# Substitutions in a nanobody against a DUF5753 protein

The site on this target, a DUF5753 domain-containing protein from Streptomycetaceae, posed a problem of mixed chemistry. A binder had to cover greasy and aromatic side chains while accommodating charges of both signs close by. None of the effects described here was tested in the laboratory; structures and outcomes alike were model predictions.

Target sequence (possibly one domain of the protein): MDRGRSLEELERDRWQAPLPDATYLIATAHALRSRPVGSLTVENLRLLIGQDIGLPVLLPLAVEVLRDNPLAEGDMYEGDLLRVVLTRNPAVWSTCPELARQLTFIVGGLSGLSSDLRSTVERFVGAVQNS

Starting nanobody (VHH): QVKLEESGGGLVQAGGSLRLSCAASERIPDHYIMAWFRQAPGAEREFVAVIGLKKDKTYYADSVKGRFTISRDNAKVTVYLQMNNLKREDTAVYFCAVKSGDIYDSGEDDADYWGQGTQVTVSS

Structure prediction before any mutation:
Amino acid sequence: MDRGRSLEELERDRWQAPLPDATYLIATAHALRSRPVGSLTVENLRLLIGQDIGLPVLLPLAVEVLRDNPLAEGDMYEGDLLRVVLTRNPAVWSTCPELARQLTFIVGGLSGLSSDLRSTVERFVGAVQNS
Amino acid sequence: QVKLEESGGGLVQAGGSLRLSCAASERIPDHYIMAWFRQAPGAEREFVAVIGLKKDKTYYADSVKGRFTISRDNAKVTVYLQMNNLKREDTAVYFCAVKSGDIYDSGEDDADYWGQGTQVTVSS
């Protein structure tokens, strides 16, 4: 994948400009689709993935970030990128089983998680194993 | 079951200030956020402000930005809304909510818990 390209370029899909009254979330998502994917920060990934935007391109990038730091933090809390990735619709993982295996390995090495994040991990692992 | 109690509403003259409080009955997990919504008579409920429970990240509706400040008590599960330079258009019932999801999502559909509301009336 060419990380110098934007989601807009990689998906070959140019969105119309957002409406003048667009919320911050919508306006930001539109703007981020025009940036090189290699320049997207942890927070940019958290926001876009949480909205199911660009998953075929962004999930591999997020897994790479999570391999280096499983508890990478965007704007909300420690581990917010991991949580948004692990809570995608389970059907996503049937289209990218290698990423699901990598995520399972990453979370299997974690200890000392908050009860909320531990519950999220357990649900993810269960969903992937049952697919 | 989390219960939310709003307080601090009342009648105030235009240009005045009020401080609303919302106290939760128990600790709320860090992945949730707390928000204020308001509903004027005959109108749909609208987003006002939100704050993250782990980080002090905030987000405001354009109509209140610069006049309202959301904050929280780090030692307690209490969220405040300081409302300054109040206008007649701010008259509404103000609701506290606990939401899951993105801090930048201003919708109410992911709100898990709601308070009963507190009335704010701004007179001319």
């Amino acid at each position: 994948m060419d990380r110098g390209r934007s989601l807009e370029e990689l998906e070959r899909d140019r969105w119309q400009a957002p409406l003048p009254d667009a919320t911050y979330l919508i306006a930001t998502a539109h703007a981020l689709r025009s940036r090189p994917v290699g320049s997207l920060t942890v927070e940019n990934l958290r926001l876009l993935i949480g909205q199911d935007i660009g998953l075929p391109v962004l999930l591999p990038l997020a897994v790479e970030v999570l391999r280096d730091n499983p508890l990478a933090e965007g704007d909300m809390y420690e581990g917010d990128l991991l949580r948004v990735v692990l809570t995608r619709n389970p059907a996503v993982w049937s289209t990218c089983p290698e990423l699901a295996r990598q995520l399972t390995f990453i979370v299997g090495g974690l200890s000392g998680l908050s009860s909320d994040l531990r519950s999220t991990v357990e649900r993810f692992v269960g969903a992937v194993q049952n697919s | 079951q989390v219960k939310l109690e709003e307080s601090g509403g009342g009648l105030v003259q235009a240009g005045g200030s009020l401080r609303l409080s919302c106290a939760a009955s128990e600790r709320i997990p860090d992945h949730y956020i707390m928000a204020w919504f308001r509903q004027a008579p005959g109108a749909e409920r609208e987003f006002v402000a939100v704050i993250g429970l782990k980080k002090d990240k905030t987000y405001y509706a354009d109509s209140v930005k610069g006049r309202f400040t959301i904050s929280r008590d780090n030692a307690k599960v209490t969220v405040y809304l300081q409302m300054n330079n109040l206008k007649r258009e701010d008259t509404a019932v103000y609701f506290c909510a606990v939401k899951s999801g993105d801090i930048y999502d201003s919708g109410e559909d992911d709100a898990d818990y709601w308070g009963q509301g507190t009335q704010v009336t701004v007179s001319s």

Numbering is sequential along each chain and follows no antibody scheme. On the target, a loop running from E73 to Y77 placed the acids E73 and D75 beside M76 and Y77. Nearby helices supplied Y24 and L25, the basic R46 and R83, and the acidic D116. Each mutant was made from, and compared with, the best design up to that point, called the template.

## I33→F and G52→A

In the starting binder, I33 of CDR1 only grazed target M76, and G52 of CDR2 made no lasting contact. The double mutant was expected to be a stronger binder and became the template. F33 packed against M76, and A52 brushed it. Aromatic rings pair well with methionine, so better coverage of M76 was a likely reason, although the two contributions were not separated.

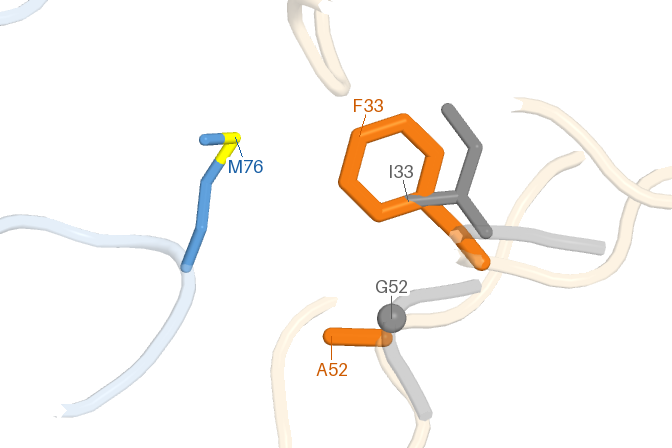
I33→F and G52→A beside target M76, with old side chains gray, new ones orange and target residues blue, as in all close-ups. These views use one predicted model apiece and draw its polar contacts as dashes; some don't hold up in repeat predictions, and the text doesn't count them.

## I103→P

Binder I103, in CDR3, lay against target M76. With proline there, the mutant was expected to be a much weaker binder, and no reliable complex emerged. Proline has less reach and restricts the backbone, so it may have both uncovered M76 and distorted the loop.

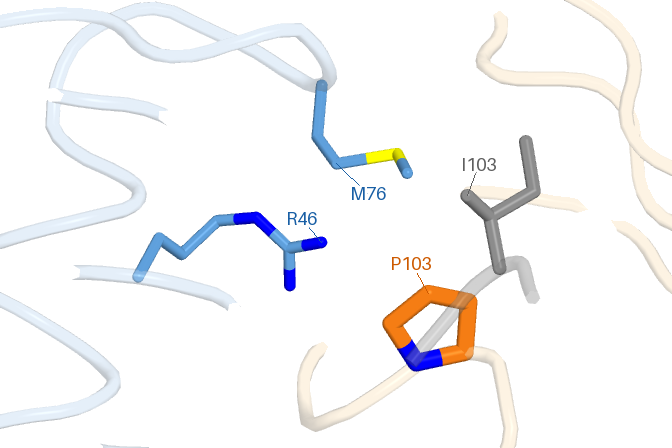
I103→P with target R46 and M76.

## Y59→E and Y104→E

Binder Y59 (CDR2) rested on target Y24, while Y104 (CDR3) packed on Y24 and L25 and hydrogen-bonded to D75. The mutant was predicted to bind far more weakly and could not be placed with confidence. The substitutions removed aromatic cover from a hydrophobic patch and probably brought negative charge near D75; either could have been responsible.

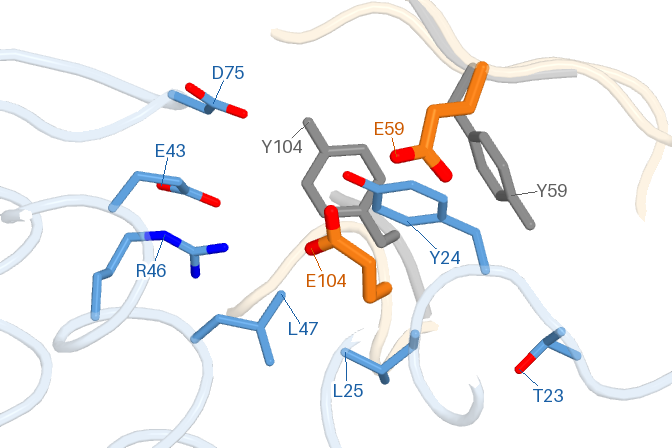
Y59→E and Y104→E laid onto the template's pose, with target residues including Y24, L25 and D75.

## D102→E

Binder D102, in CDR3, formed a salt bridge with target R46. A much weaker binder was expected from this substitution, and its binding mode was uncertain. Because glutamate keeps the charge, its extra methylene group was the likely difficulty.

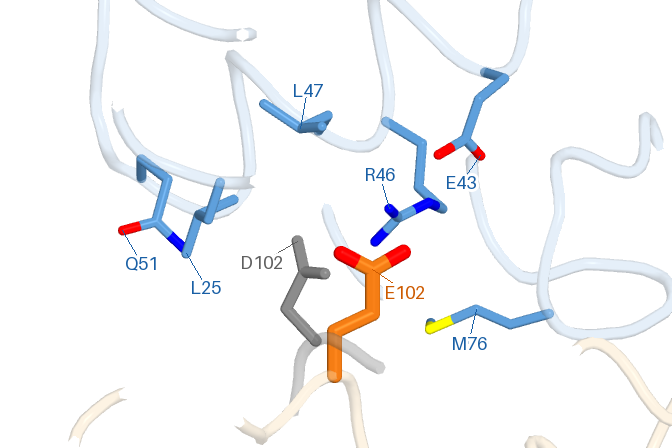
D102→E laid onto the template's pose, with target residues including L25, R46 and M76.

## D30→E and G101→Y

Binder D30 (CDR1) lightly touched target Y77 and D116, and G101 (CDR3) skimmed M76. Predicted binding fell sharply, leaving no dependable pose. Tyrosine may have crowded the interface or disfavored a loop shape open to glycine, but its effect was not isolated from that of E30.

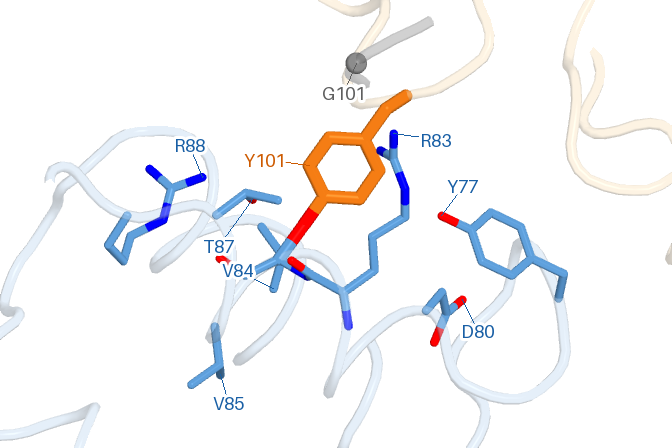
G101→Y with target residues including Y77, D80 and R83.

## K55→N

Binder K55, in CDR2, formed a salt bridge with target E73, hydrogen-bonded to the G74 backbone and lay along D75 and M76. The mutant was expected to be a far weaker binder, with no well-defined complex. Short, neutral asparagine presumably could replace neither the charge nor the long aliphatic stem that lysine offered this acidic loop.

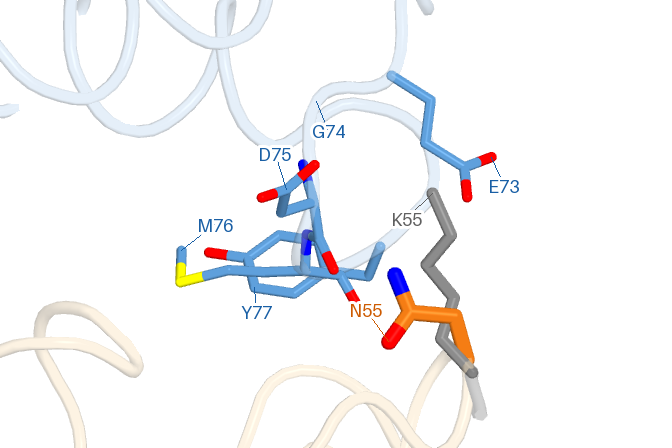
K55→N laid onto the template's pose, with target residues E73 to Y77.

## D30→S and Y104→T

Binder D30 sat at the margin of target Y77 and D116, whereas Y104 spanned Y24, L25 and D75. This pair was also expected to give a much weaker binder, and the placement was unreliable. Threonine retains a hydroxyl but lacks tyrosine's ring and reach. That made position 104 the more plausible cause, though S30 could not be excluded.

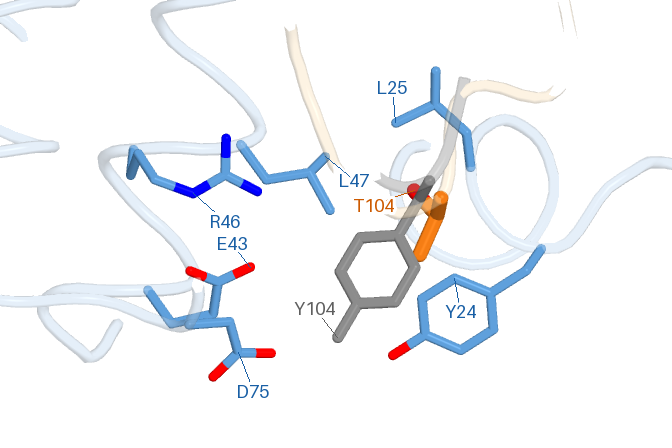
Y104→T laid onto the template's pose, with target residues including Y24, L25 and D75.

## H31→Y and I103→P

Binder H31, in CDR1, packed against target Y77, R83 and D116 and hydrogen-bonded to R83; I103 covered M76. Far weaker binding was predicted, again without a trustworthy pose. Since I103→P alone had caused a large loss, this mutant revealed little about tyrosine at position 31.

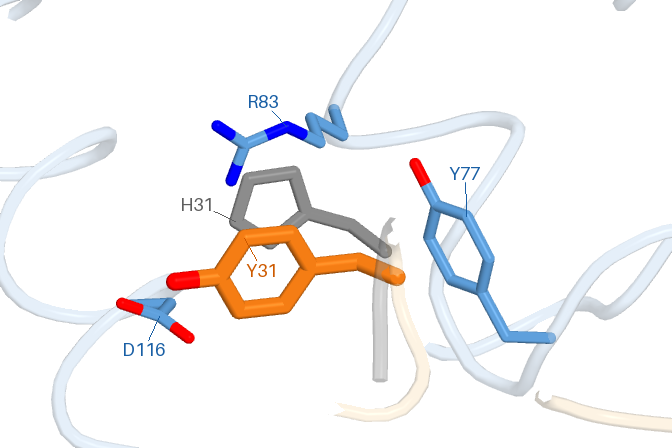
H31→Y laid onto the template's pose, with target Y77, R83 and D116.

## F33→L

Binder F33 packed on target M76. The leucine mutant was expected to be a weaker binder, so phenylalanine stayed. L33 still met M76, and the binder gained an H31 hydrogen bond to target D116 and K54 packing on Y77. However, binder K55 lost its packing on target D75, and K57 lost its salt bridge to it. The ring may therefore have helped seat the binder against the acidic loop.

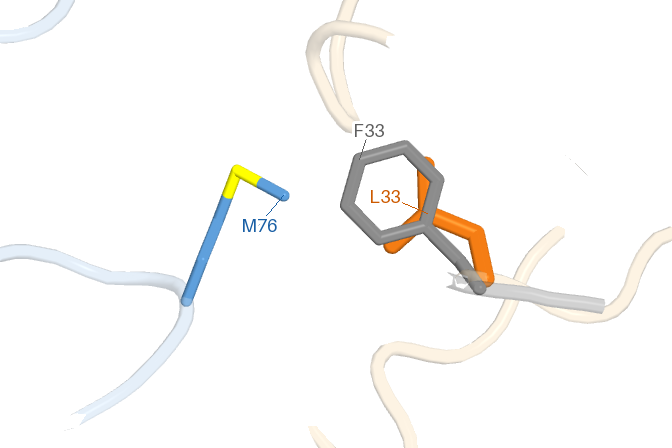
F33→L beside target M76.

## K54→S

Binder K54, in CDR2, had no persistent target contact in the template. Serine was expected to make a stronger binder, and this mutant became the template. S54 hydrogen-bonded to the backbone of target M76. A short hydroxyl side chain apparently suited this close approach better than a long, flexible lysine.

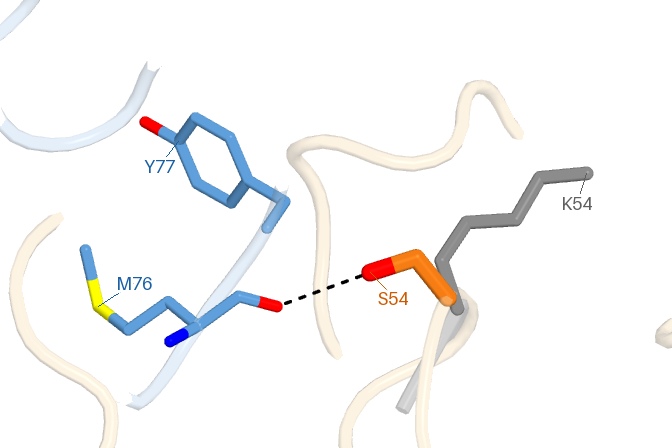
K54→S with target M76 and Y77.

## S100→E

Binder S100, in CDR3, did not steadily touch the target. The mutant was expected to be a weaker binder and was not kept. Yet E100 formed a salt bridge with target R83, binder H31 gained a hydrogen bond to that arginine, and binder D105 packed on target L25. These gains did not explain the result; the cost of stripping water from the carboxylate may have outweighed them.

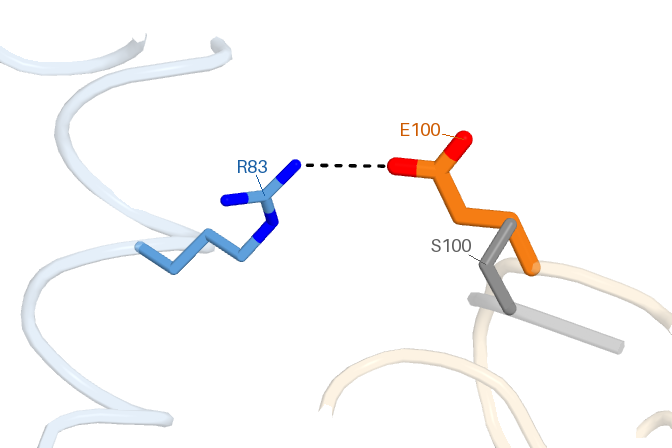
S100→E beside target R83.

## D102→E with S54 present

This substitution was repeated in the updated template, where binder D102 still paired with target R46. Once more, a far weaker binder was expected. This time the complex was interpretable: E102 kept the salt bridge and touched target L25, while binder Y104 lost its packing on target D75. The longer acid may have reached R46 only by shifting its CDR3 neighbors.

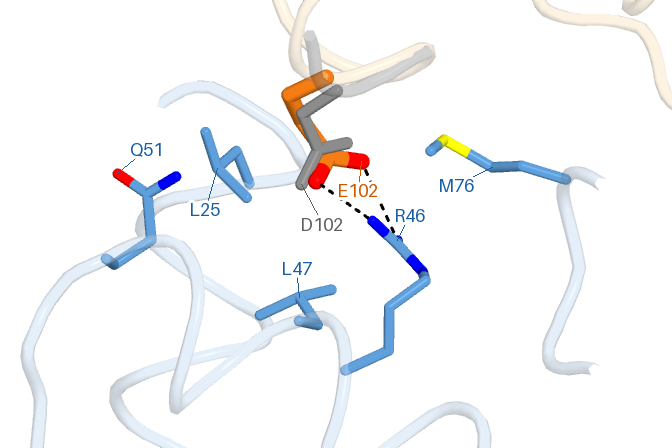
D102→E with target residues including L25, R46 and M76.

## F33→W and S54→A

In this template, binder F33 contacted both M76 and Y77 of the target, and S54 bonded to the M76 backbone. The mutant was predicted to be much weaker. W33 packed on M76 alone, and A54 touched Y77 but had no hydroxyl to offer. Target D75 lost its salt bridge with binder K57 and its packing with Y104, while binder D105 gained contact with target L25. An oversized ring, the missing hydrogen bond or both could have been responsible.

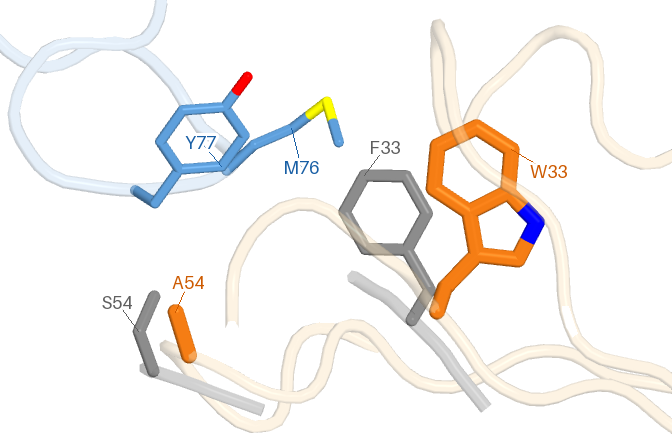
F33→W and S54→A with target M76 and Y77.

## S54→K and I103→M

Binder S54 held the backbone of target M76, and I103 packed on the same residue. Together, these substitutions were expected to yield a far weaker binder. K54 lay against target Y77, and M103 still met M76. Binder K57 lost its salt bridge to target D75, and D105 moved against target L25. Restoring lysine undid an earlier gain, and flexible methionine may have added to the loss by fitting less firmly than branched isoleucine.

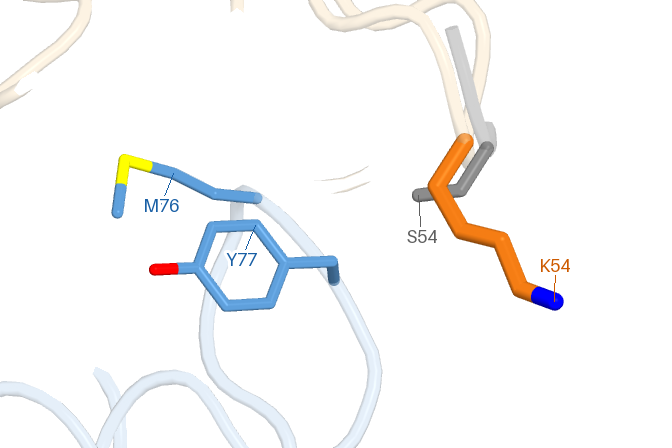
S54→K with target M76 and Y77.

## D30→E and G101→K

Binder D30 grazed target Y77, and G101 grazed M76. The expectation was a weaker binder, so the template was unchanged. E30 and K101 made the same faint contacts, and binder D105 gained packing on target L25, none of which explained the decline. Both mutants replacing G101 had lost ground, consistent with a preference for glycine, but both also carried E30.

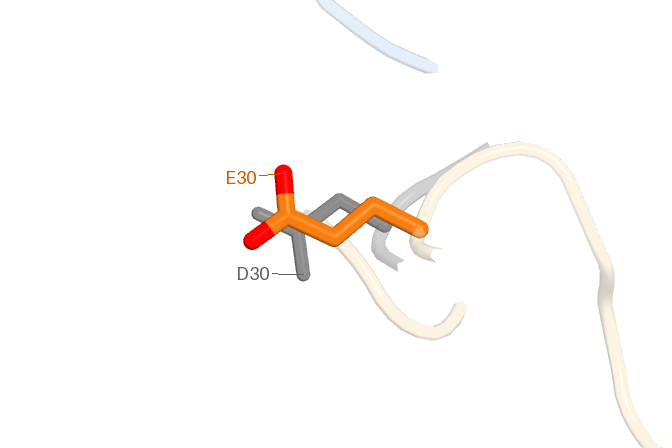
D30→E, with no target residue close enough to be drawn.

## Y32→K and S106→E

Neither binder Y32 (CDR1) nor S106 (CDR3) had a stable contact with the target. This mutant was expected to be a much stronger binder and replaced the template. E106 packed against target T23, in a loop next to Y24, while K32 stayed off the interface. This modest addition did not readily account for so large a gain. Altered loop conformation or charge distribution may have contributed, and neither substitution was examined alone.

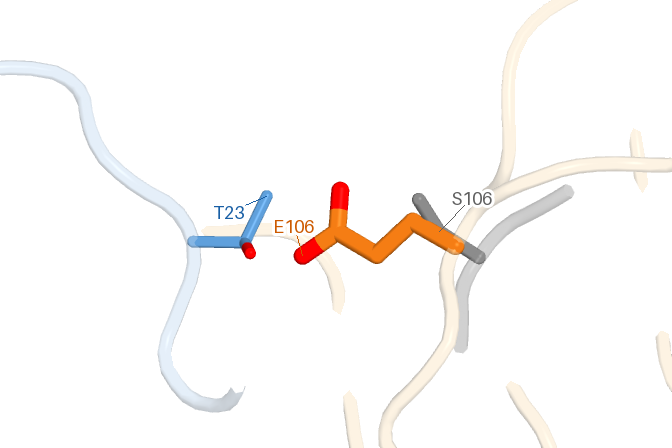
S106→E beside target T23.

## Final design and site preferences

The best design carried Y32→K, I33→F, G52→A, K54→S and S106→E. It had a confidently modelled interface and was expected to be a far stronger binder than the starting nanobody.

Final sequence: QVKLEESGGGLVQAGGSLRLSCAASERIPDHKFMAWFRQAPGAEREFVAVIALSKDKTYYADSVKGRFTISRDNAKVTVYLQMNNLKREDTAVYFCAVKSGDIYDEGEDDADYWGQGTQVTVSS

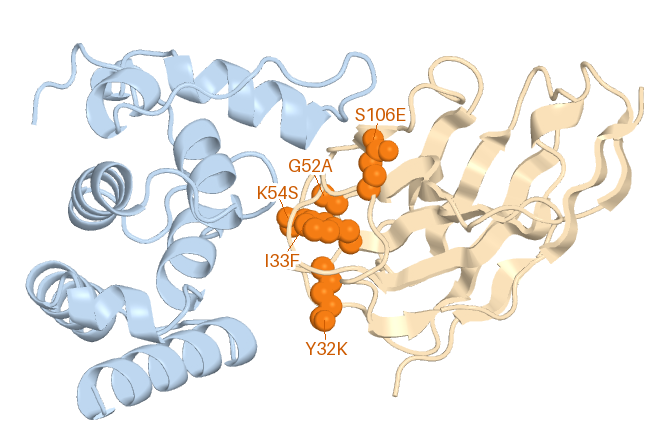
The final complex, with the target pale blue, the binder pale orange and side chains that differ from the start as orange spheres.

The predictions favored close hydrophobic cover of target M76, supplied by binder F33 and I103, with the small hydroxyl of S54 bonding to its backbone. The target's acidic loop called for long, positive side chains, with binder K55 at E73 and K57 at D75, while target R46 was better served by aspartate than glutamate at position 102. The best designs kept aromatic Y59 and Y104 over the target's Y24 and L25 patch, with Y104 also bonding to D75, and H31 against target Y77, R83 and D116. K32 with E106, and A52 with F33, were favored as pairs.

The predictions argued against proline at binder position 103, leucine at 33, asparagine at 55, lysine at 54 and glutamate at 100 or 102. With less certainty, they disfavored tryptophan at 33, methionine at 103, replacing G101 and removing the interface tyrosines. Overall, they favored side chains sized to fit around target M76 while preserving the contacts with D75, rather than added bulk or charge pairs for their own sake.